# Design review: a nanobody against a tyrosine phosphatase domain

The target was Tyrosine specific protein phosphatases domain-containing protein.

Target sequence: MSGYPPGPFEIQWALVDELAKSPRPGYPERQGIGTDEVDVWIEKIRGMGIKSIICFLSDDQLPFYSGLPSGLIQYYRDAGFDVAHIPEDDYKTPPLSEEGVRESVTSFERLQKPVLVHCSAGLARTGMAIDAILFS

Starting nanobody, numbered sequentially rather than by an antibody scheme: EVQLVESGGGLVQPGGSLRLSCAASGYSISTLAMGWYRQAPGKGREFVAAILGYDRFLYADSVKGRFTISRDNSKNTVYLQMNSLRAEDTAVYYCAARRSGETGPDYWGQGTQVTVSS

A model of the two together, with the target as the first chain:
């Protein structure tokens, strides 16, 4: 049950050794995601030296990880990452609220680097956050 | 590649207003995240404001409520409206751009001088 083929579009640096972006672990599965999928992703980001995670998954998306005993955010923390959880609904225009943009910047300033940012597909919400962080 | 040309700087009295322009060429500004930085004499370059994709805005605390960033896609230009100007706003203002959501290089304009003085 391999959830993540290797590839530059899955996990990549926006700023080498400082800021990375990714789809969520187990993407595009939407239910029953557990340790098999998440651990593969965690090992990849650990190999990149990632220390912190900014996660935009909404309350509607966290239940996709029903295979994890305490949910995804706690699973990240138990794995040793600092985590900023900034819930933002998927499929909105703009992808992030004004508060979400601001929290992305302040969280990046506070968190241990390198920081990985993800939403669901790693495109819209993540892309806007990356832009905000790199401008600030 | 992207080329950026700032204009609109000048001398203005405290409390006055100026509007800076950043005309882009090489790419449509609809595919860019764009912003303004400034550098006062003897200081480092400081973030001022950015306009991201979908017209989402970010402002430095020191300018919030006084400065407004906007864009006009038909003129491929980004603006910085500066109101209630203060002496500490005196600086060279630089336009910067990057392709939205990409890891490519930053692009910078040449800068335009803003001086707030009686």
């Amino acid at each position: 049950m391999s959830g993540y083929p290797p590839g530059p579009f899955e996990i990549q640096w926006a700023l080498v050794d400082e800021l990375a972006k990714s789809p969520r672990p187990g993407y595009p599965e939407r239910q029953g995601i557990g340790t098999d999928e998440v651990d593969v992703w965690i090992e990849k980001i650990r190999g990149m030296g990632i220390k912190s995670i900014i996660c935009f998954l909404s309350d509607d998306q966290l239940p996709f990880y029903s295979g994890l005993p305490s949910g995804l955010i706690q699973y990240y923390r138990d794995a040793g990452f600092d985590v900023a959880h900034i819930p933002e609904d998927d499929y909105k225009t703009p992808p992030l609220s004004e508060e979400g943009v601001r929290e992305s910047v302040t969280s990046f300033e506070r968190l241990q680097k390198p920081v990985l940012v993800h939403c669901s597909a790693g495109l819209a919400r993540t892309g806007m956050a990356i832009d905000a962080i790199l401008f600030s | 590649e992207v080329q950026l040309v700032e204009s609109g700087g000048g001398l203005v009295q405290p409390g006055g207003s100026l509007r800076l322009s950043c005309a882009a060429s090489g790419y449509s500004i609809s595919t860019l995240a764009m912003g303004w930085y400034r550098q006062a004499p003897g200081k480092g370059r400081e973030f001022v404001a950015a306009i991201l994709g979908y017209d989402r805005f970010l402002y430095a605390d020191s300018v919030k409520g006084r400065f407004t960033i906007s864009r006009d896609n038909s003129k491929n230009t980004v603006y910085l409206q500066m109101n209630s100007l203060r002496a500490e706003d005196t600086a060279v203002y630089y336009c910067a751009a990057r392709r939205s959501g990409e890891t490519g290089p930053d692009y910078w304009g040449q800068g335009t001088q803003v001086t707030v003085s009686s």

All structures and outcomes here were computed, and none was measured.

## Step 1: Ser100Met

Once Ser100Met was made in the binder's CDR3, the predicted interaction with the target was strengthened. The serine had only grazed the target's Asp131, whereas methionine lay against Gly3 in the target's N-terminal loop. A longer, flexible, nonpolar side chain probably reached surface that serine could not. The edit was carried forward into the baseline, the best design so far.

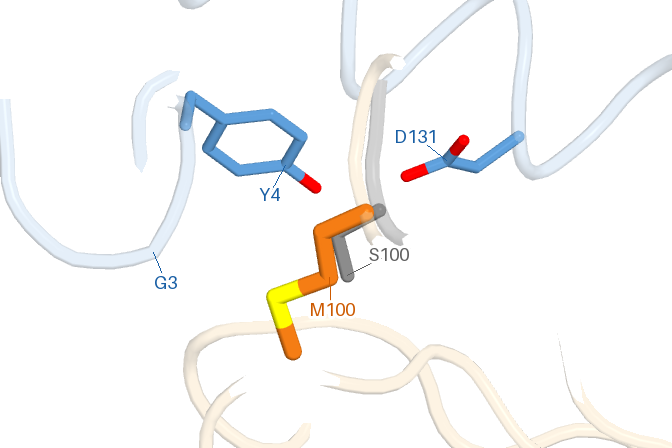
Ser100Met near the target's Gly3, Tyr4 and Asp131, with the old side chain gray, the new one orange and target residues blue. Here and below, any dashes link polar atoms that lie close in one sampled model; the text counts only contacts that most of the models share.

## Step 2: Gly35Phe

In the computational screen, Gly35Phe was predicted to weaken binding greatly. This CDR1 glycine sat at the edge of contact with the target's Phe135, and the variant yielded no reliable bound structure. The binder's Ala33, Tyr37, Phe47 and Ala50 already surrounded Phe135, so an added ring probably took up space the target needed.

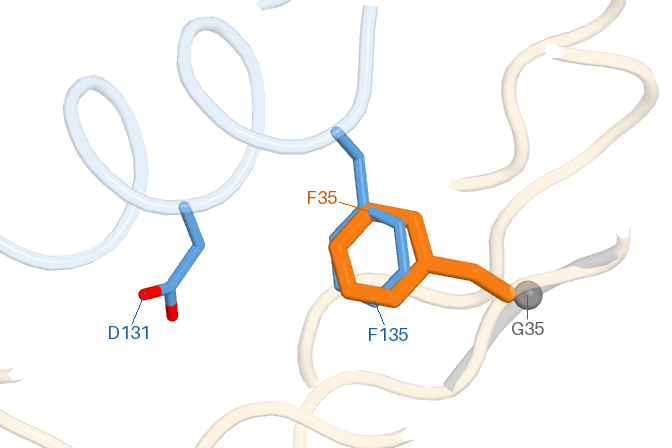
Gly35Phe, overlaid on the earlier pose, with the target's Asp131 and Phe135.

## Step 3: Gly101Phe

Relative to the baseline, Gly101Phe made the modelled interaction much weaker. The backbone of this CDR3 glycine had hydrogen-bonded to the target's Lys21 and Asp131, and with phenylalanine no convincing complex emerged. Glycine permits close approach and unusual backbone angles, either of which those bonds may have required.

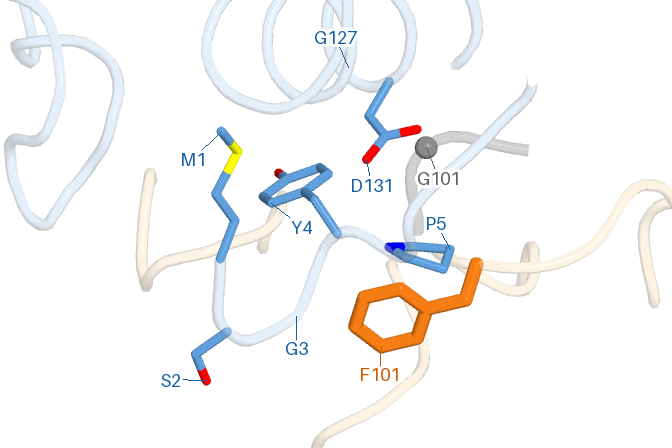
Gly101Phe, overlaid on the earlier pose, with the target's Met1 to Pro5, Gly127 and Asp131.

## Step 4: Ala33Pro

The effect of Ala33Pro on predicted binding was a large reduction. The CDR1 alanine had rested against Asp131 and Phe135 on a target helix, but the variant could not be placed with confidence. Proline restricts the backbone and removes an amide hydrogen, which may have distorted this part of the binding surface.

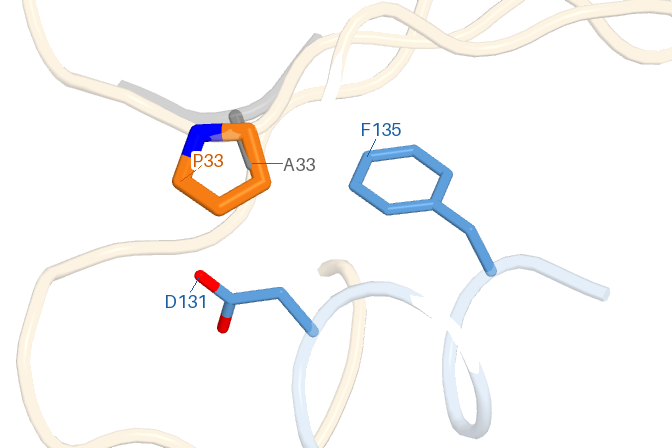
Ala33Pro, overlaid on the earlier pose, with the target's Asp131 and Phe135.

## Step 5: Arg56Lys

Arg56Lys in CDR2 gave what was likely a far poorer binder than the baseline. Arginine had stretched across the target's Pro94, Ser97, Glu98, Val101 and Met128 and hydrogen-bonded to the backbone of Leu96. The lysine variant had no dependable binding mode, so keeping the positive charge was not enough in this baseline.

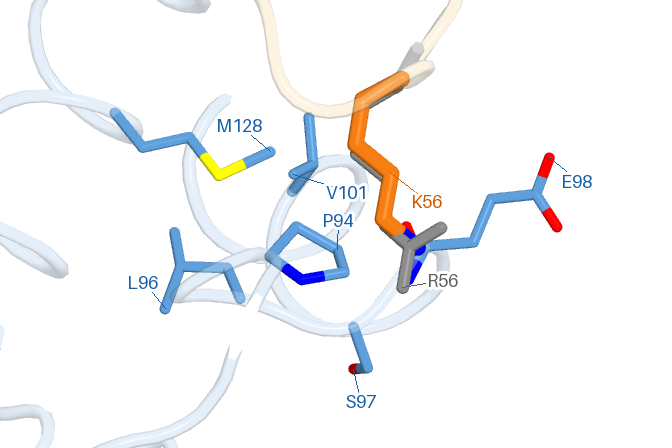
Arg56Lys with the target's Pro94, Leu96, Ser97, Glu98, Val101 and Met128.

## Step 6: Met100Ile

With Met100Ile, the computed interaction stayed about as strong as in the baseline. Methionine's packing against the target's Gly3 gave way to glancing contacts with Gly3, Tyr4 and Asp131. The binder's Ala33 also lost contact with Asp131, and its Gly101 lost the hydrogen bond to Lys21. The contacts did not explain why these losses cost so little, though the position may simply suit nonpolar side chains. Met100 was retained.

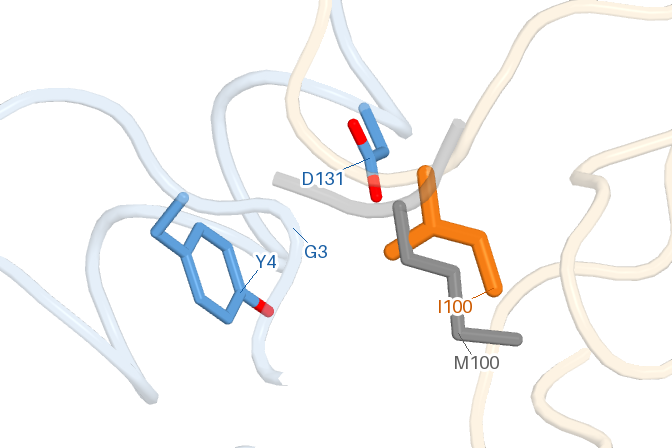
Met100Ile with the target's Gly3, Tyr4 and Asp131.

## Step 7: Ala97Val

Ala97Val, at the base of CDR3, was predicted to weaken binding. Alanine had brushed the target's Phe135, while valine made no lasting contact with the target. Farther along the loop, the binder's Gly101 lost its backbone hydrogen bonds to Lys21 and Asp131. The branched side chain may have shifted CDR3 out of position.

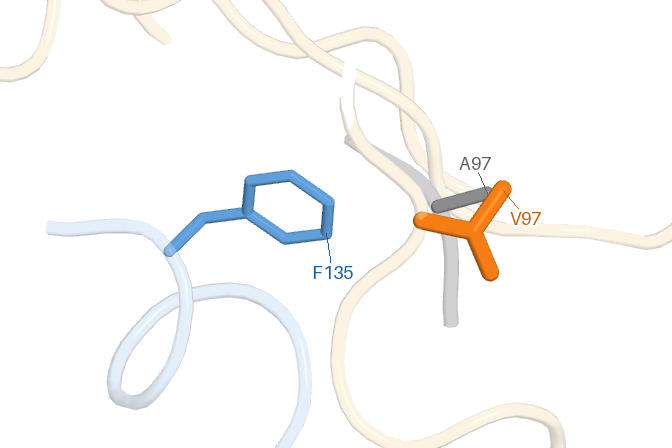
Ala97Val with the target's Phe135.

## Step 8: Leu52Phe

Compared with the baseline, Leu52Phe left the predicted interaction far weaker. This CDR2 leucine had fitted against the target's helical Asp131 and Ala132, and the variant found no credible position on the target. Both side chains are hydrophobic, so the ring's size and flat shape were the likelier problem.

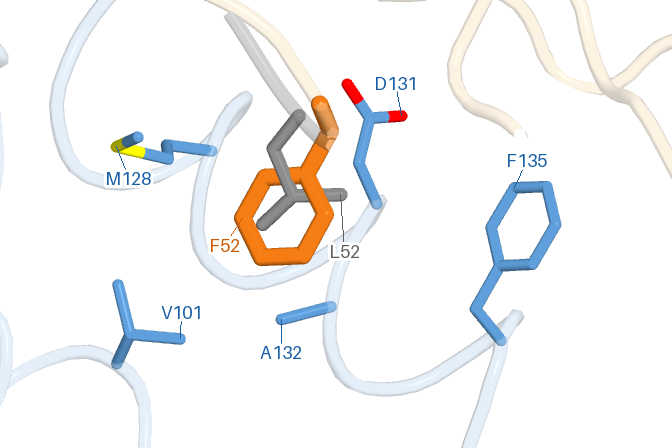
Leu52Phe with the target's Val101, Met128, Asp131, Ala132 and Phe135.

## Step 9: Arg98Leu

The modelled effect of Arg98Leu was a steep drop in binding. The CDR3 arginine had lain along the target's Leu134 and Phe135, and leucine gave no trustworthy complex. Although that patch is hydrophobic, arginine may have suited it by laying its long stem across the surface while keeping its charged tip solvated.

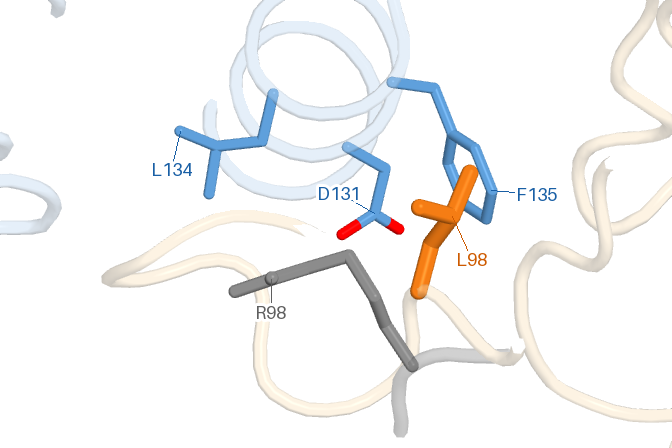
Arg98Leu, overlaid on the earlier pose, with the target's Asp131, Leu134 and Phe135.

## Step 10: Arg56Glu

Arg56Glu was expected to bind much more poorly than the baseline. No reliable arrangement replaced arginine's contacts along the target's Pro94 loop and its hydrogen bond to Leu96. A negative charge near the target's Glu98 could have been unfavorable, but lysine had fared badly too, so repulsion could not be the whole explanation at this position.

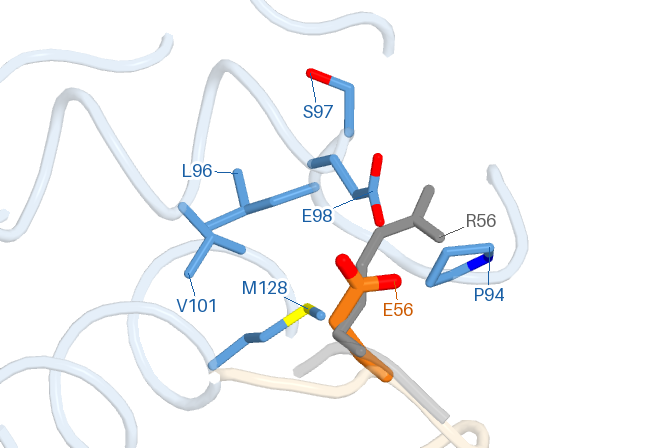
Arg56Glu with the target's Pro94, Leu96, Ser97, Glu98, Val101 and Met128.

## Step 11: Tyr54Ala

Once Tyr54Ala was made, the predicted interaction was severely undermined. The CDR2 tyrosine had spanned the target's Tyr4, Thr93, Pro94, Pro95 and Met128, and without it the model settled on no clear complex. Aromatic rings pack well against prolines, and a methyl group presumably left that surface uncovered.

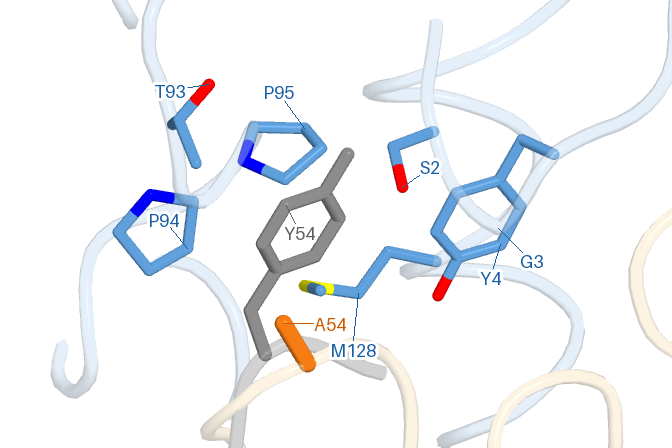
Tyr54Ala, overlaid on the earlier pose, with the target's Ser2 to Tyr4, Thr93 to Pro95 and Met128.

## Step 12: Arg98Tyr

The screen predicted that Arg98Tyr would sharply weaken binding. As with leucine, the packing against the target's Leu134 and Phe135 gave way to an uncertain placement of the binder. Neither an aliphatic nor an aromatic replacement served, suggesting that arginine's reach, flexibility or charge mattered.

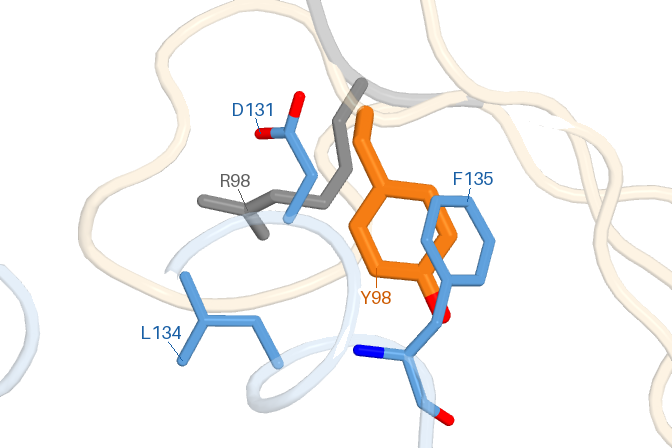
Arg98Tyr, overlaid on the earlier pose, with the target's Asp131, Leu134 and Phe135.

## Step 13: Leu52Tyr

Against the baseline, Leu52Tyr made the computed interaction much weaker. Leucine's fit against the target's Asp131 and Ala132 was again replaced by no dependable structure. Tyrosine shares phenylalanine's ring, so the two results together pointed to too little room beside this helix for an aromatic side chain.

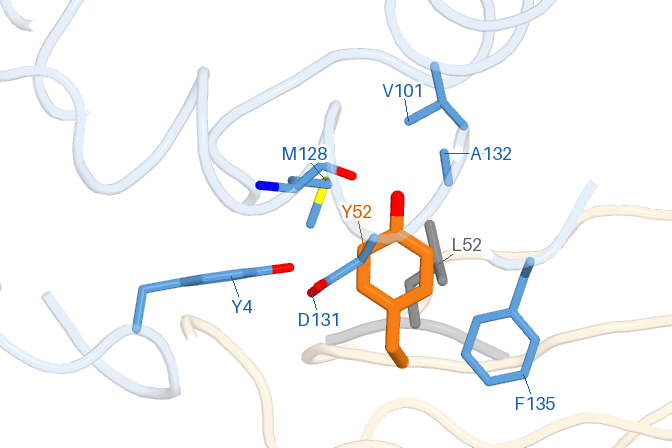
Leu52Tyr, overlaid on the earlier pose, with the target's Tyr4, Val101, Met128, Asp131, Ala132 and Phe135.

## Step 14: Tyr54Val

The effect of Tyr54Val on predicted binding was a large loss. Valine offered more nonpolar bulk than alanine, yet it too produced no convincing complex. Bridging the target's Tyr4, Met128 and the Thr93 to Pro95 loop seemed to need a long, broad side chain.

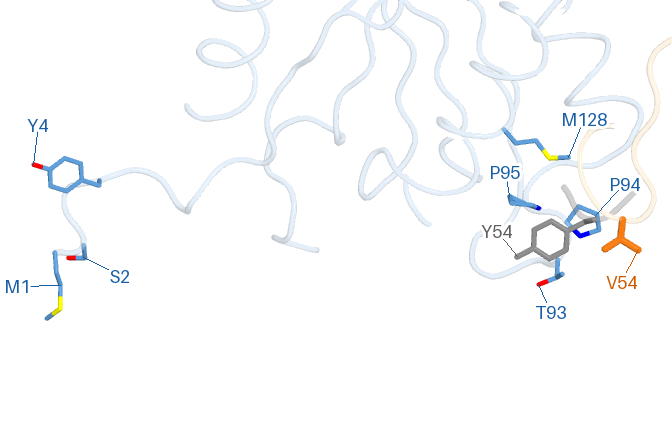
Tyr54Val with the target's Met1, Ser2, Tyr4, Thr93 to Pro95 and Met128.

## Step 15: Glu102Val

Glu102Val in CDR3 gave a likely poorer binder than the baseline. Glutamate had lightly touched the target's Pro5 and Asp131, and valine kept only the slight contact with Pro5. The larger changes were next door, where the binder's Gly101 lost its hydrogen bonds to Lys21 and Asp131 and its Thr103 came away from the target's Ala14. As in step 7, valine may have altered the shape of the loop.

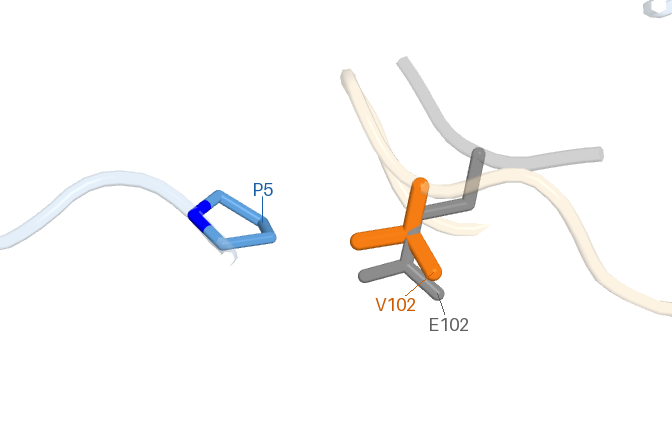
Glu102Val with the target's Pro5.

## Step 16: Ala96Trp

With Ala96Trp, the modelled interaction was greatly weakened. This alanine at the start of CDR3 had been only just in touch with the target's Phe135, and the variant could not be positioned reliably. Tryptophan probably crowded either the space for Phe135 or the binder's own fold.

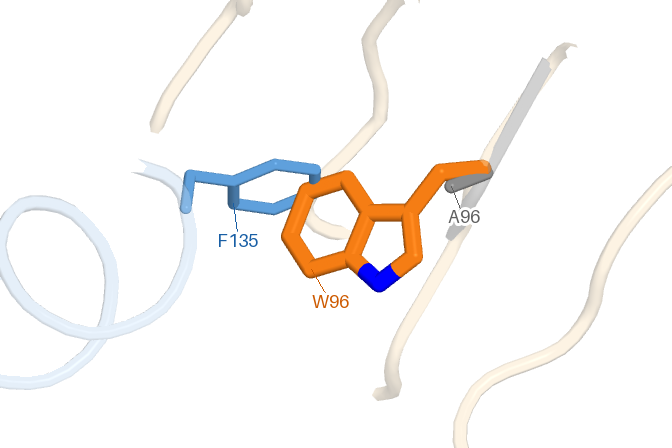
Ala96Trp, overlaid on the earlier pose, with the target's Phe135.

## Step 17: Asp106Phe

Asp106Phe was predicted to strengthen binding greatly. The aspartate, late in CDR3, had made no persistent contact with the target, whereas phenylalanine packed against Leu134 and Phe135. The ring probably extended the hydrophobic cover over the end of this helix from a position with room to spare. The binder's Leu58 lost contact with the target's Val105, at little apparent cost. The edit joined Ser100Met in the baseline.

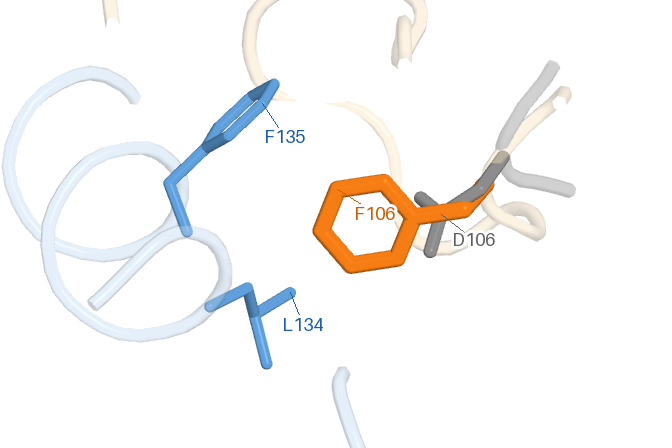
Asp106Phe with the target's Leu134 and Phe135.

## Step 18: Arg56Val

Relative to the new baseline, Arg56Val made the predicted interaction neither clearly stronger nor weaker. Valine kept contact with the target's Pro94 and Met128 but gave up Ser97, Glu98, Val101 and the hydrogen bond to Leu96. The binder's Tyr54 also lost contact with Met128, and its Glu102 with Pro5.

Arginine was therefore dispensable here, despite the results with lysine and glutamate. Valine's nonpolar contacts may have sufficed, or Phe106 may have made the complex more forgiving. Because the baselines differed, these explanations could not be separated. Arg56 was retained.

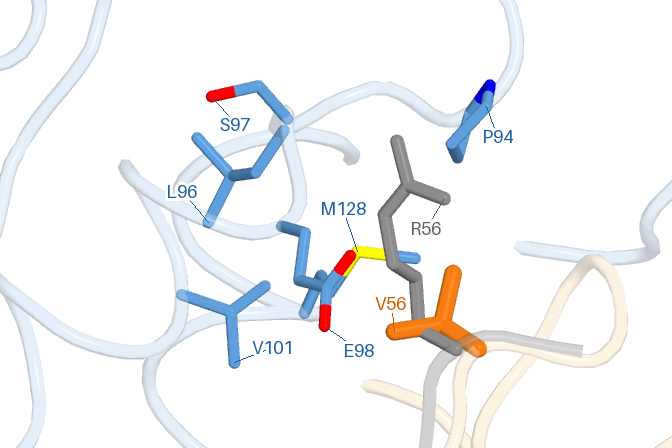
Arg56Val with the target's Pro94, Leu96, Ser97, Glu98, Val101 and Met128.

## The final design

The best design carried Ser100Met/Asp106Phe. It was predicted to bind far better than the starting nanobody, although its modelled interface was only moderately confident. In that model, Met100 packed against the target's Tyr4 rather than Gly3.

Final sequence: EVQLVESGGGLVQPGGSLRLSCAASGYSISTLAMGWYRQAPGKGREFVAAILGYDRFLYADSVKGRFTISRDNSKNTVYLQMNSLRAEDTAVYYCAARRMGETGPFYWGQGTQVTVSS

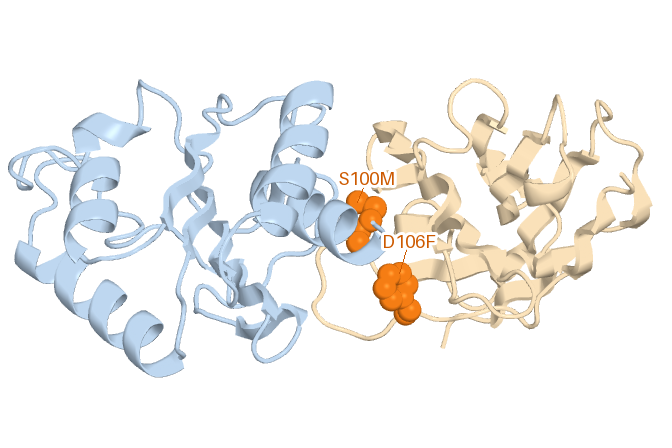
The whole final complex, with the target pale blue, the binder pale orange and the side chains that differ from the start as orange spheres.

## What the predictions favor for this target

The predictions favored enclosing the target's Phe135 and covering its neighbor Leu134. The binder did this with Ala33, Tyr37, Phe47, Ala50, Arg98 and Phe106, with Tyr37 also hydrogen-bonding to the Phe135 backbone. An aromatic ring at binder position 106 gave the largest gain, while positions 35, 96 and 97 favored staying small. Position 98 preferred arginine to leucine or tyrosine, and position 33 preferred alanine to proline.

In CDR2, the models favored leucine over aromatic residues at position 52, against the target's Asp131 and Ala132. They favored tyrosine over small side chains at position 54, across the target's Tyr4, Pro94 and Pro95. Position 56 accepted arginine or, with Phe106 present, valine. Lysine and glutamate were strongly disfavored in the earlier baseline.

In CDR3, the predictions favored methionine or isoleucine at position 100, beside the target's N-terminus, and glycine at 101, whose backbone bonded to the target's Lys21 and Asp131. Bulk at 101 was best avoided, as was valine at 97 or 102, which cost those bonds from a neighboring part of the loop.